Student: The target is a DUF6894 domain-containing protein from Sphingomonas: MPRFYLHVFNDASVLDTEGSELPDLEAAARDAVQGIRELIAEEVVAGRPISRQHRIEIQDEDGAHLRTVFFGDVLRLRD

The starting nanobody is: QVQLQESGGGLVQAGGSLRLSCAASGRTDSIGGMAWFRQTPGKEREFVAAINWKSDRTLYADSVKGRLTISRGNAKNTVSLQMNVLKPDDTAVYYCAADDKRIRFRYDYWGQGTQVTVSS

Predicted complex (target, then binder):
């Protein structure tokens, strides 16, 4: 299975050092969405603001950029 | 559980070099990777470089590519940051960080920092 690296770019900017074996890029993107949901929940509990521009960037083992998932695209709000 | 101690900071003239070191102690078998960050007063901490503990794969911020090199140190559980062709803009407190390989999306352990000052 290919390995994907999900780097978080928020105020701390955390690089994924271990990576995850996942079947394909769509699986990695779903994993990134779930990771962002967890990160947003932490910010909400702490009373901190959520930035739409914070993101996870997905790379392959060679460091090639494959996809960006923004916090703003994962966050869902109703009126 | 894991303690990190930076060393090697100091005052250096522009164009000079420094070698920073970070020693990890405690439950070091849980480390997945290590990184260097830097911070100037009034600004946010900035990523500099990271190294994967298993594969030795490295990543660098664009602002430091070609001048700064992260590597495993000679001593067990250490990493080094070789800093060449230093510029006044490199002046900052440099922090060592380590993740826990079971917990994603954060560096769990941080050192106290070492000051690097580059004079013009």
């Amino acid at each position: 299975m290919p390995r994907f690296y999900l780097h978080v770019f928020n105020d701390a900017s955390v690089l994924d050092t271990e990576g995850s074996e996942l079947p394909d890029l769509e699986a990695a993107a779903r994993d990134a969405v779930q990771g962002i949901r967890e990160l947003i929940a932490e910010e909400v509990v702490a009373g901190r603001p959520i930035s739409r521009q914070h993101r996870i960037e997905i790379q392959d083992e060679d460091g090639a950029h494959l996809r960006t998932v923004f916090f703003g695209d994962v966050l869902r709000l109703r009126d | 559980q894991v303690q990190l101690q930076e060393s090697g900071g100091g005052l250096v003239q522009a164009g000079g070099s420094l070698r920073l070191s970070c020693a990890a102690s405690g439950r070091t078998d849980s480390i997945g990777g290590m990184a260097w960050f830097r911070q100037t007063p009034g600004k946010e901490r900035e990523f500099v470089a990271a190294i994967n503990w298993k594969s030795d794969r490295t990543l660098y911020a664009d602002s430091v590519k070609g001048r700064l090199t992260i590597s495993r140190g000679n001593a067990k559980n250490t990493v080094s940051l070789q800093m060449n062709v230093l510029k006044p803009d490199d002046t900052a407190v440099y922090y060592c960080a380590a993740d826990d390989k079971r917990i994603r999306f954060r560096y769990d352990y941080w050192g106290q920092g070492t000051q690097v000052t580059v004079s013009s």

Tutor: All structures and binding changes here are computed predictions, not laboratory measurements.

Student: Numbering sequentially along each chain, binder R57 in CDR2 only brushes target Y5, Q59 and nearby residues. Does R57T make the association less stable?

Tutor: No, predicted stability is about the same. Threonine just grazes target L15, so neither side chain seems to contribute much. We keep R57.

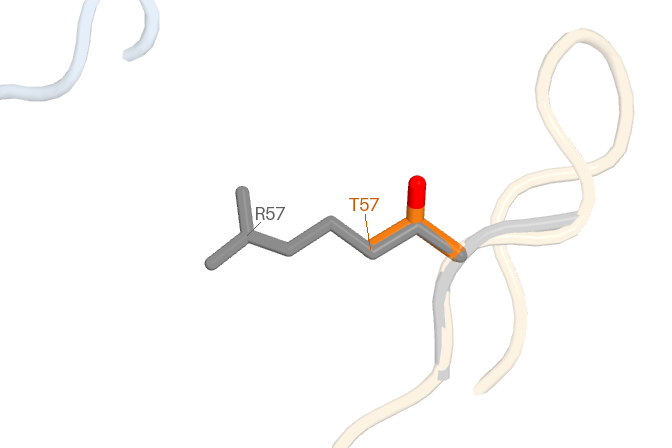
R57T, with the old binder overlaid on the new pose, old side chain gray and new orange; target residues, otherwise blue, are too distant to appear. These views use one predicted model apiece and draw its polar contacts as dashes; the discussion ignores those that don't recur across predictions.

Student: L59 in CDR2 rests against target L15. True or false: L59R weakens binding.

Tutor: True, predicted binding is far weaker. No reliable pose emerges, perhaps because a long, charged side chain suits that hydrophobic contact poorly.

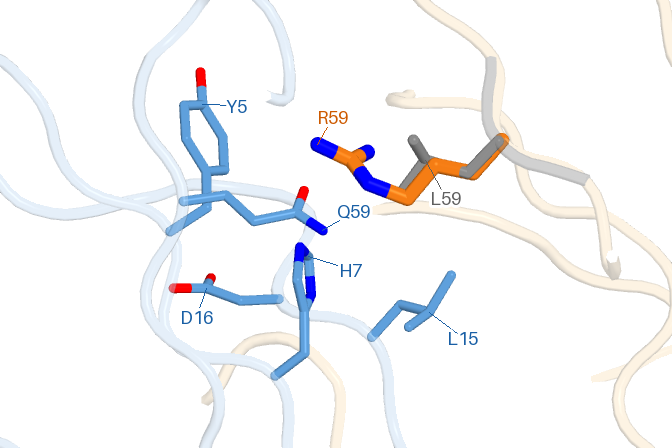
L59R overlaid on the earlier pose, near target H7, L15 and D16.

Student: F105 in CDR3 nestles among target V8, G35, L39 and I56. Does F105V retain less affinity than the parent sequence?

Tutor: Yes, far less is predicted. The binder has no dependable placement. Valine is hydrophobic but probably cannot span the patch as the ring does.

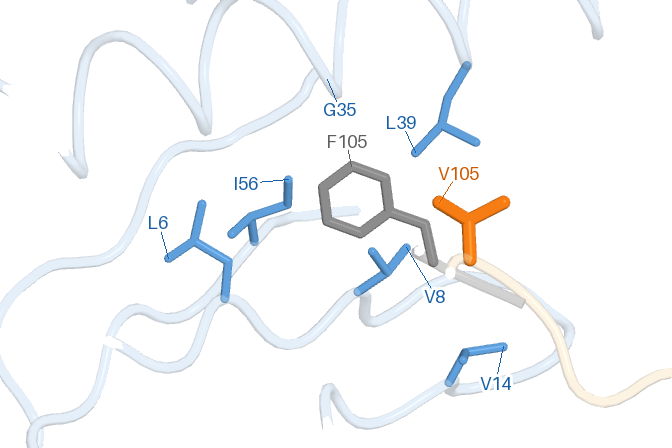
F105V amid target V8, G35, L39 and I56.

Student: R104 in CDR3 forms a salt bridge with target D31. Does R104T improve binding?

Tutor: No, it is a large predicted regression. The pose becomes uncertain, plausibly because short, neutral threonine cannot replace the charge pair.

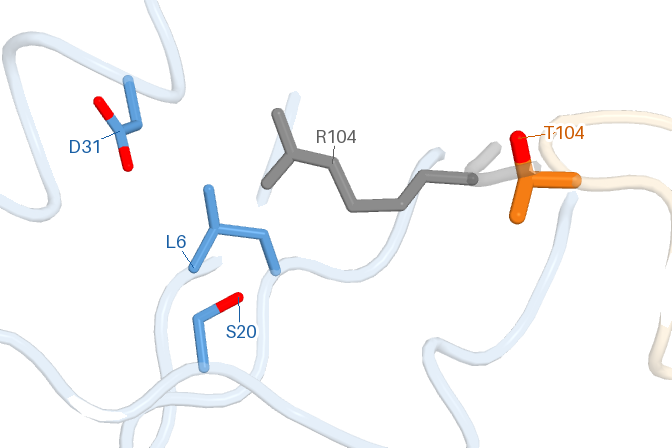
R104T with target L6, S20 and D31.

Student: Y107 in CDR3 lies against target V14 and hydrogen-bonds to the L15 backbone. Would switching to Y107Q improve our hit?

Tutor: No, a setback is expected. No clear pose results, and flexible glutamine likely lacks the ring's broad packing surface.

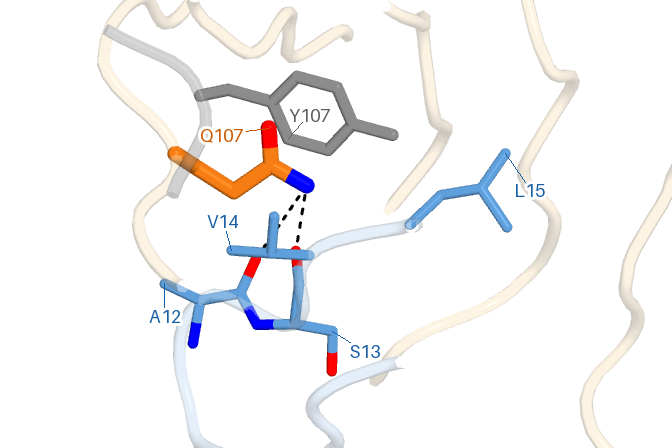
Y107Q beside target A12, S13, V14 and L15.

Student: Would R104E, replacing the partner of target D31, make a stronger or weaker candidate?

Tutor: Far weaker, the prediction suggests. There is no trustworthy pose, but glutamate would presumably turn attraction to D31 into repulsion.

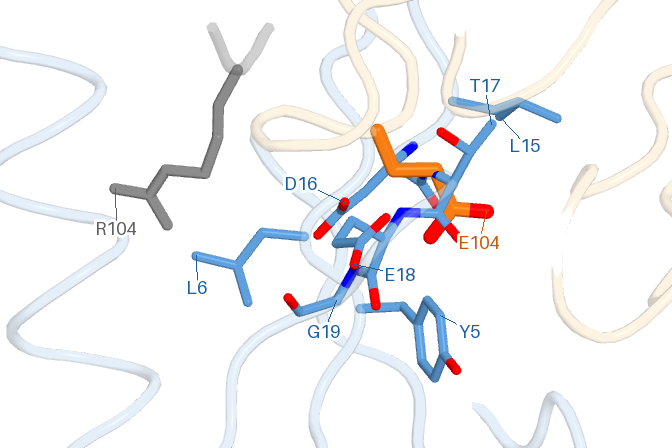
R104E overlaid on the earlier pose, near target D16, T17 and E18.

Student: G33 in CDR1 grazes target T17. Does G33R make the association less stable?

Tutor: Yes, the modelled association is much less stable. The binder finds no convincing position, possibly because arginine needs room that is unavailable here.

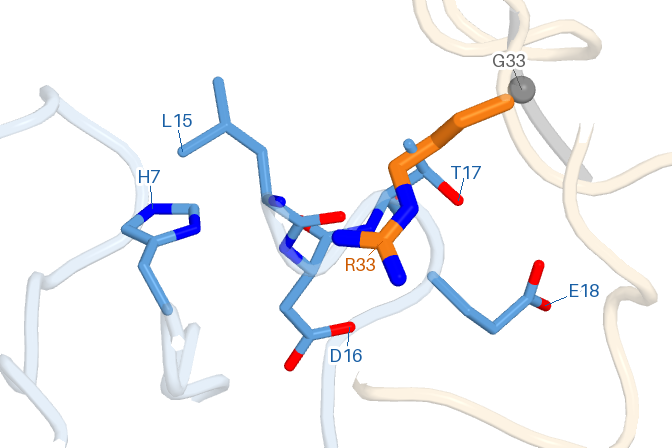
G33R overlaid on the earlier pose, near target L15, D16 and T17.

Student: True or false: L59G, removing the side chain that meets target L15, weakens binding.

Tutor: False; predicted binding barely shifts. Glycine makes no lasting contact, while binder N52 and the G32 backbone gain hydrogen bonds to target T17, which may compensate. Leucine looks dispensable, though it stays.

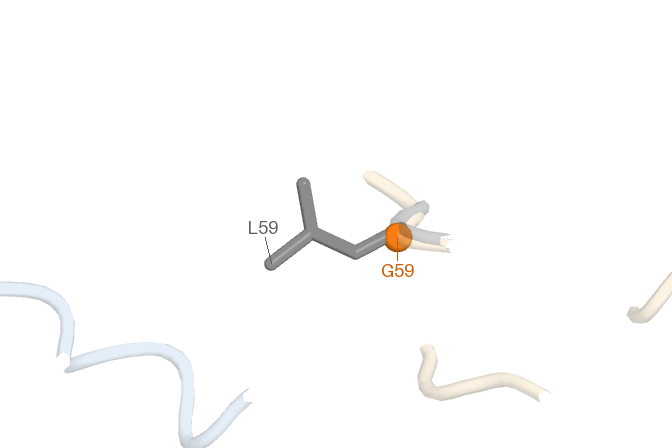
L59G, with the old binder overlaid on the new pose and no target residue close enough to draw.

Student: Does F105T, replacing the ring against target V8, G35, L39 and I56, retain less affinity?

Tutor: Yes, its expected affinity is far lower. The pose is unresolved, and small, polar threonine seems a poor match for this nonpolar patch.

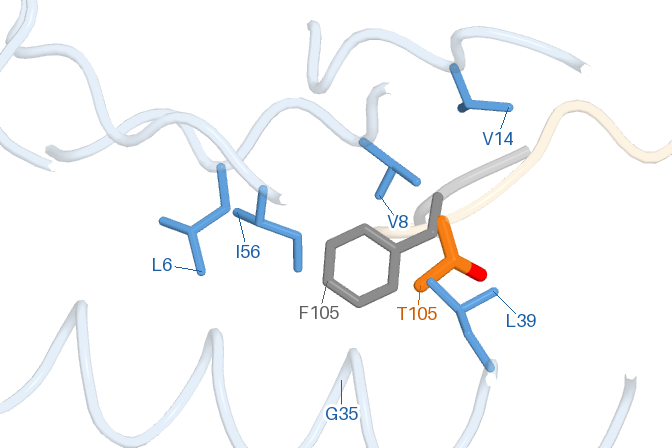
F105T amid target V8, G35, L39 and I56.

Student: N52 in CDR2 touches target T17 and hydrogen-bonds to its backbone. Is N52K an improvement in binding?

Tutor: No, a predicted regression. No reliable placement appears; lysine may be too long for this close approach.

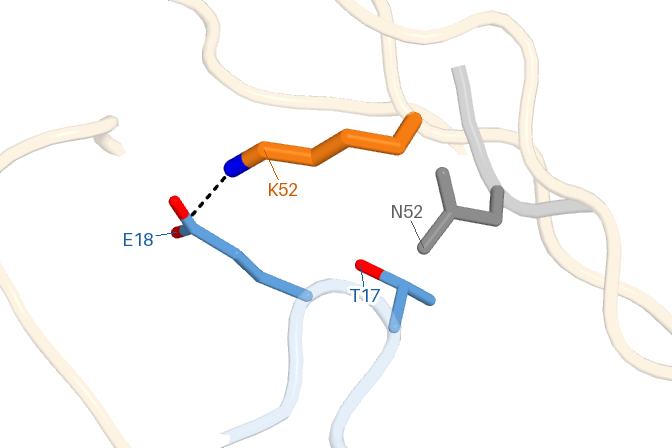
N52K beside target T17 and E18.

Student: D99 in CDR3 hardly reaches target T17. Would swapping the parent sequence for D99I improve our hit?

Tutor: Yes, an improvement is predicted. Isoleucine packs against target V14 and L15, whose hydrophobic side chains probably prefer it to a carboxylate. D99I enters the parent sequence.

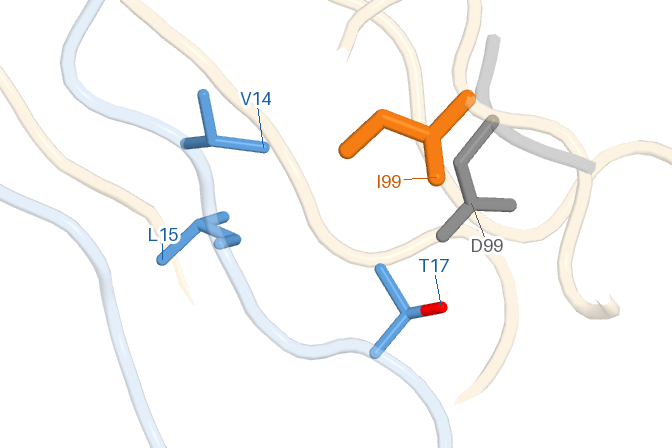
D99I with target V14, L15 and T17.

Student: Would F105H, at the patch formed by target V8, G35, L39 and I56, be a stronger or weaker candidate?

Tutor: Much weaker, as modelled. The pose is again uncertain. A ring alone appears insufficient, histidine being smaller and more polar than phenylalanine.

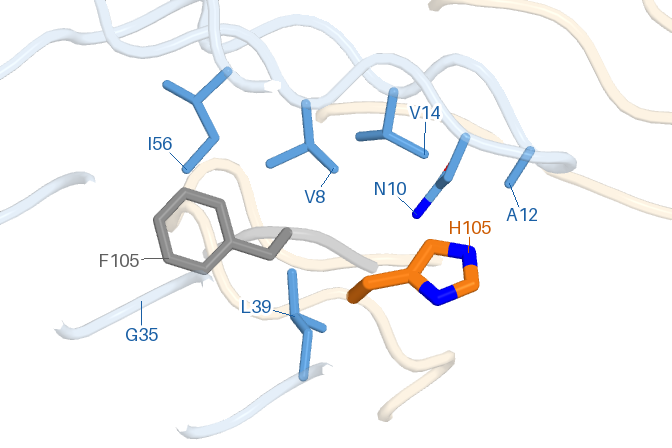
F105H with target V8, N10, G35, L39 and I56.

Student: Does N52S, replacing the asparagine bonded to target T17's backbone, make the association less stable?

Tutor: No, the predicted association becomes far more stable. Serine still touches T17, without that bond. Binder K54 gains a hydrogen bond to target E18's backbone but approaches like-charged R3, and binder I99 loses its packing against target L15. Given lysine's result at 52, a smaller residue may let the loop settle better. N52S is carried forward.

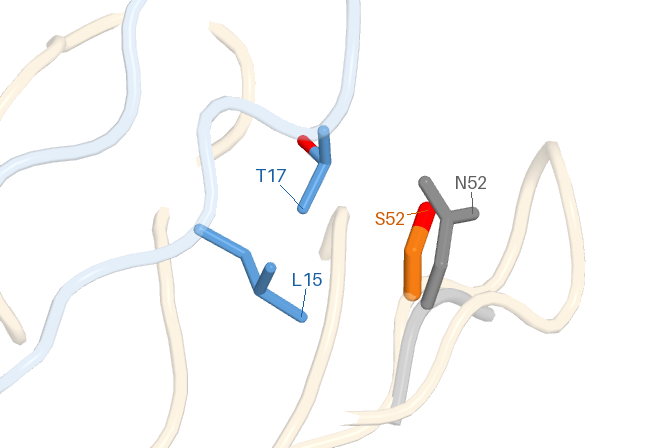
N52S beside target L15 and T17.

Student: D108 in CDR3 has no persistent target contact. True or false: D108S weakens binding.

Tutor: False, predicted binding strengthens. Serine has no lasting contact either, so the contacts do not explain the gain. D108S joins the parent sequence.

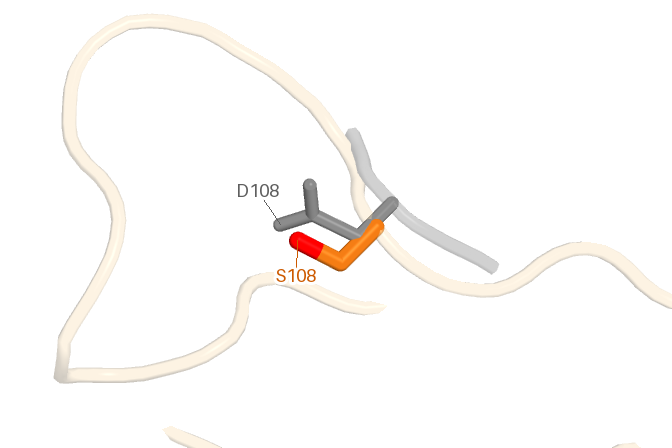
D108S, with no target residue close enough to draw.

Student: Does G33H, replacing the glycine that skims target T17, retain less affinity than this parent sequence?

Tutor: Yes, computed affinity is far lower. Yet histidine packs against target V14, L15 and T17 and hydrogen-bonds to the L15 backbone, while binder K54 leaves target R3. Those contacts do not explain the loss, though the arginine round also suggests bulk is unwelcome here.

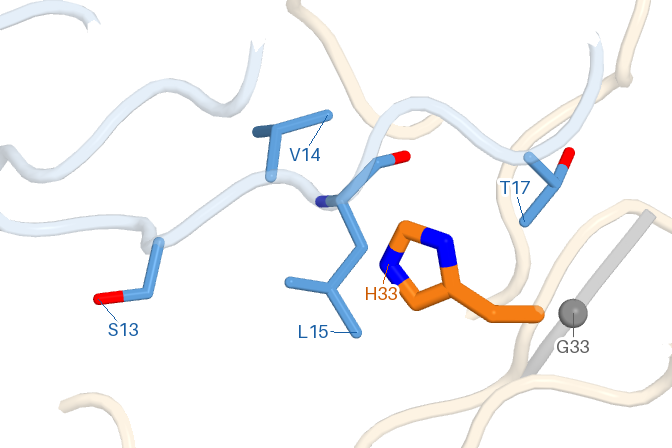
G33H with target S13, V14, L15 and T17.

Student: Binder Y107 now lies against target A12 and V14 and hydrogen-bonds to the S13 backbone. Does Y107L improve binding?

Tutor: No, it is a large predicted regression. Leucine keeps the packing but loses the bond. Binder F47, R57 and I99 lose contacts with target A12, Q59 and V14 respectively, although S52, K54 and R57 gain others. Since glutamine also fares poorly, tyrosine's combination of ring and hydrogen bonding probably matters.

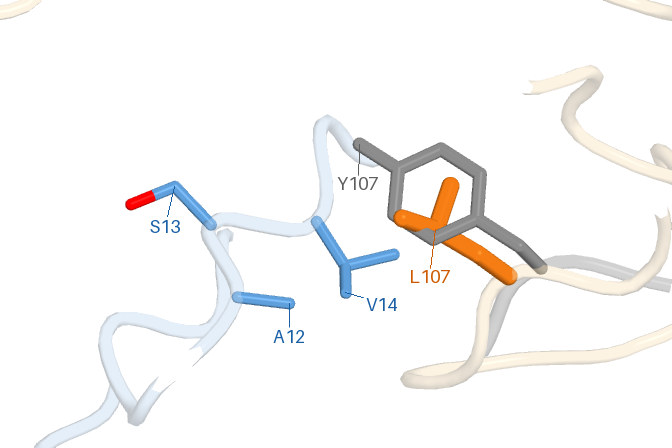
Y107L beside target A12, S13 and V14.

Student: Binder F105 now touches target L6 as well as V8, G35, L39 and I56. Would adopting F105G improve our hit?

Tutor: No, a setback is predicted. The glycine backbone hydrogen-bonds to target N10, binder R104 leans on target V8 and G35, and binder K54 meets target E18. R104 may partly cover the vacated patch without matching the ring.

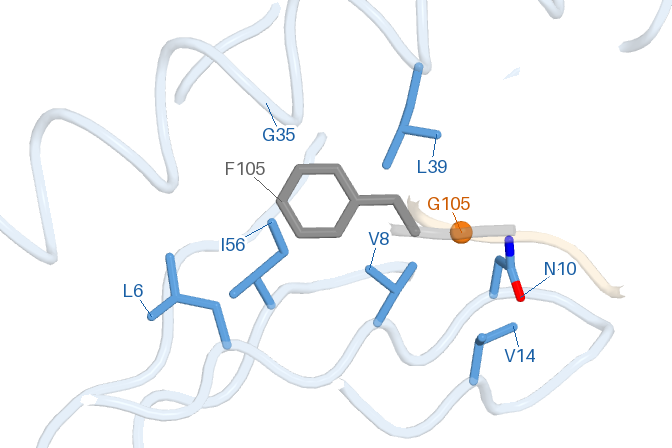
F105G with target V8, N10, G35, L39 and I56.

Student: Binder L59 now sits against target F9 and L15. Would L59I be a stronger or weaker candidate?

Tutor: Neither; predicted binding is about equivalent. Isoleucine keeps target L15 and trades F9 for S13, apparently an even exchange. L59 stays.

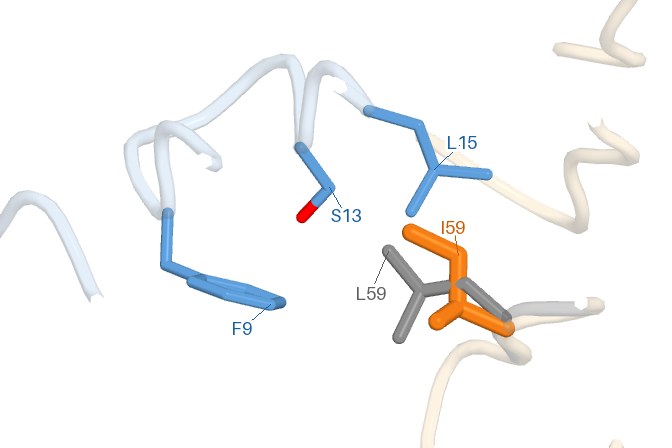
L59I with target F9, S13 and L15.

Student: Which design is best overall?

Tutor: D99I+N52S+D108S, which has a confidently modelled interface and is predicted to bind far better than the start: QVQLQESGGGLVQAGGSLRLSCAASGRTDSIGGMAWFRQTPGKEREFVAAISWKSDRTLYADSVKGRLTISRGNAKNTVSLQMNVLKPDDTAVYYCAAIDKRIRFRYSYWGQGTQVTVSS

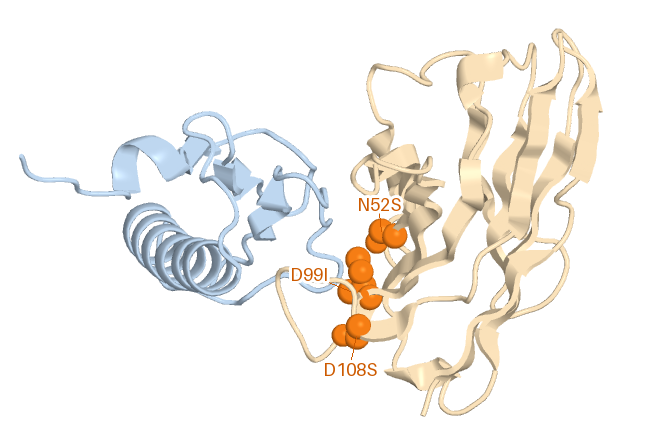
The final complex, target pale blue and binder pale orange, with the D99I+N52S+D108S side chains as orange spheres.

Student: What does this target want from a binder?

Tutor: The predictions favor an interface carried by CDR3: phenylalanine at 105 for the hydrophobic patch between the target's strands and helix, arginine at 104 for target D31, and tyrosine at 107 for the target's A12 to V14 loop. Binder R106 also pairs with target E42, and framework F37 and F47 meet target A12, but no mutation tests them.

They also favor hydrophobic isoleucine at 99 beside target V14, small serine at 52 beside target T17 and, for unclear reasons, serine over aspartate at 108. Positions 57 and 59 tolerate some change. They disfavor bulk at 33, lysine at 52, arginine at 59, losing the positive charge at 104, smaller or more polar residues at 105, and giving up the tyrosine at 107.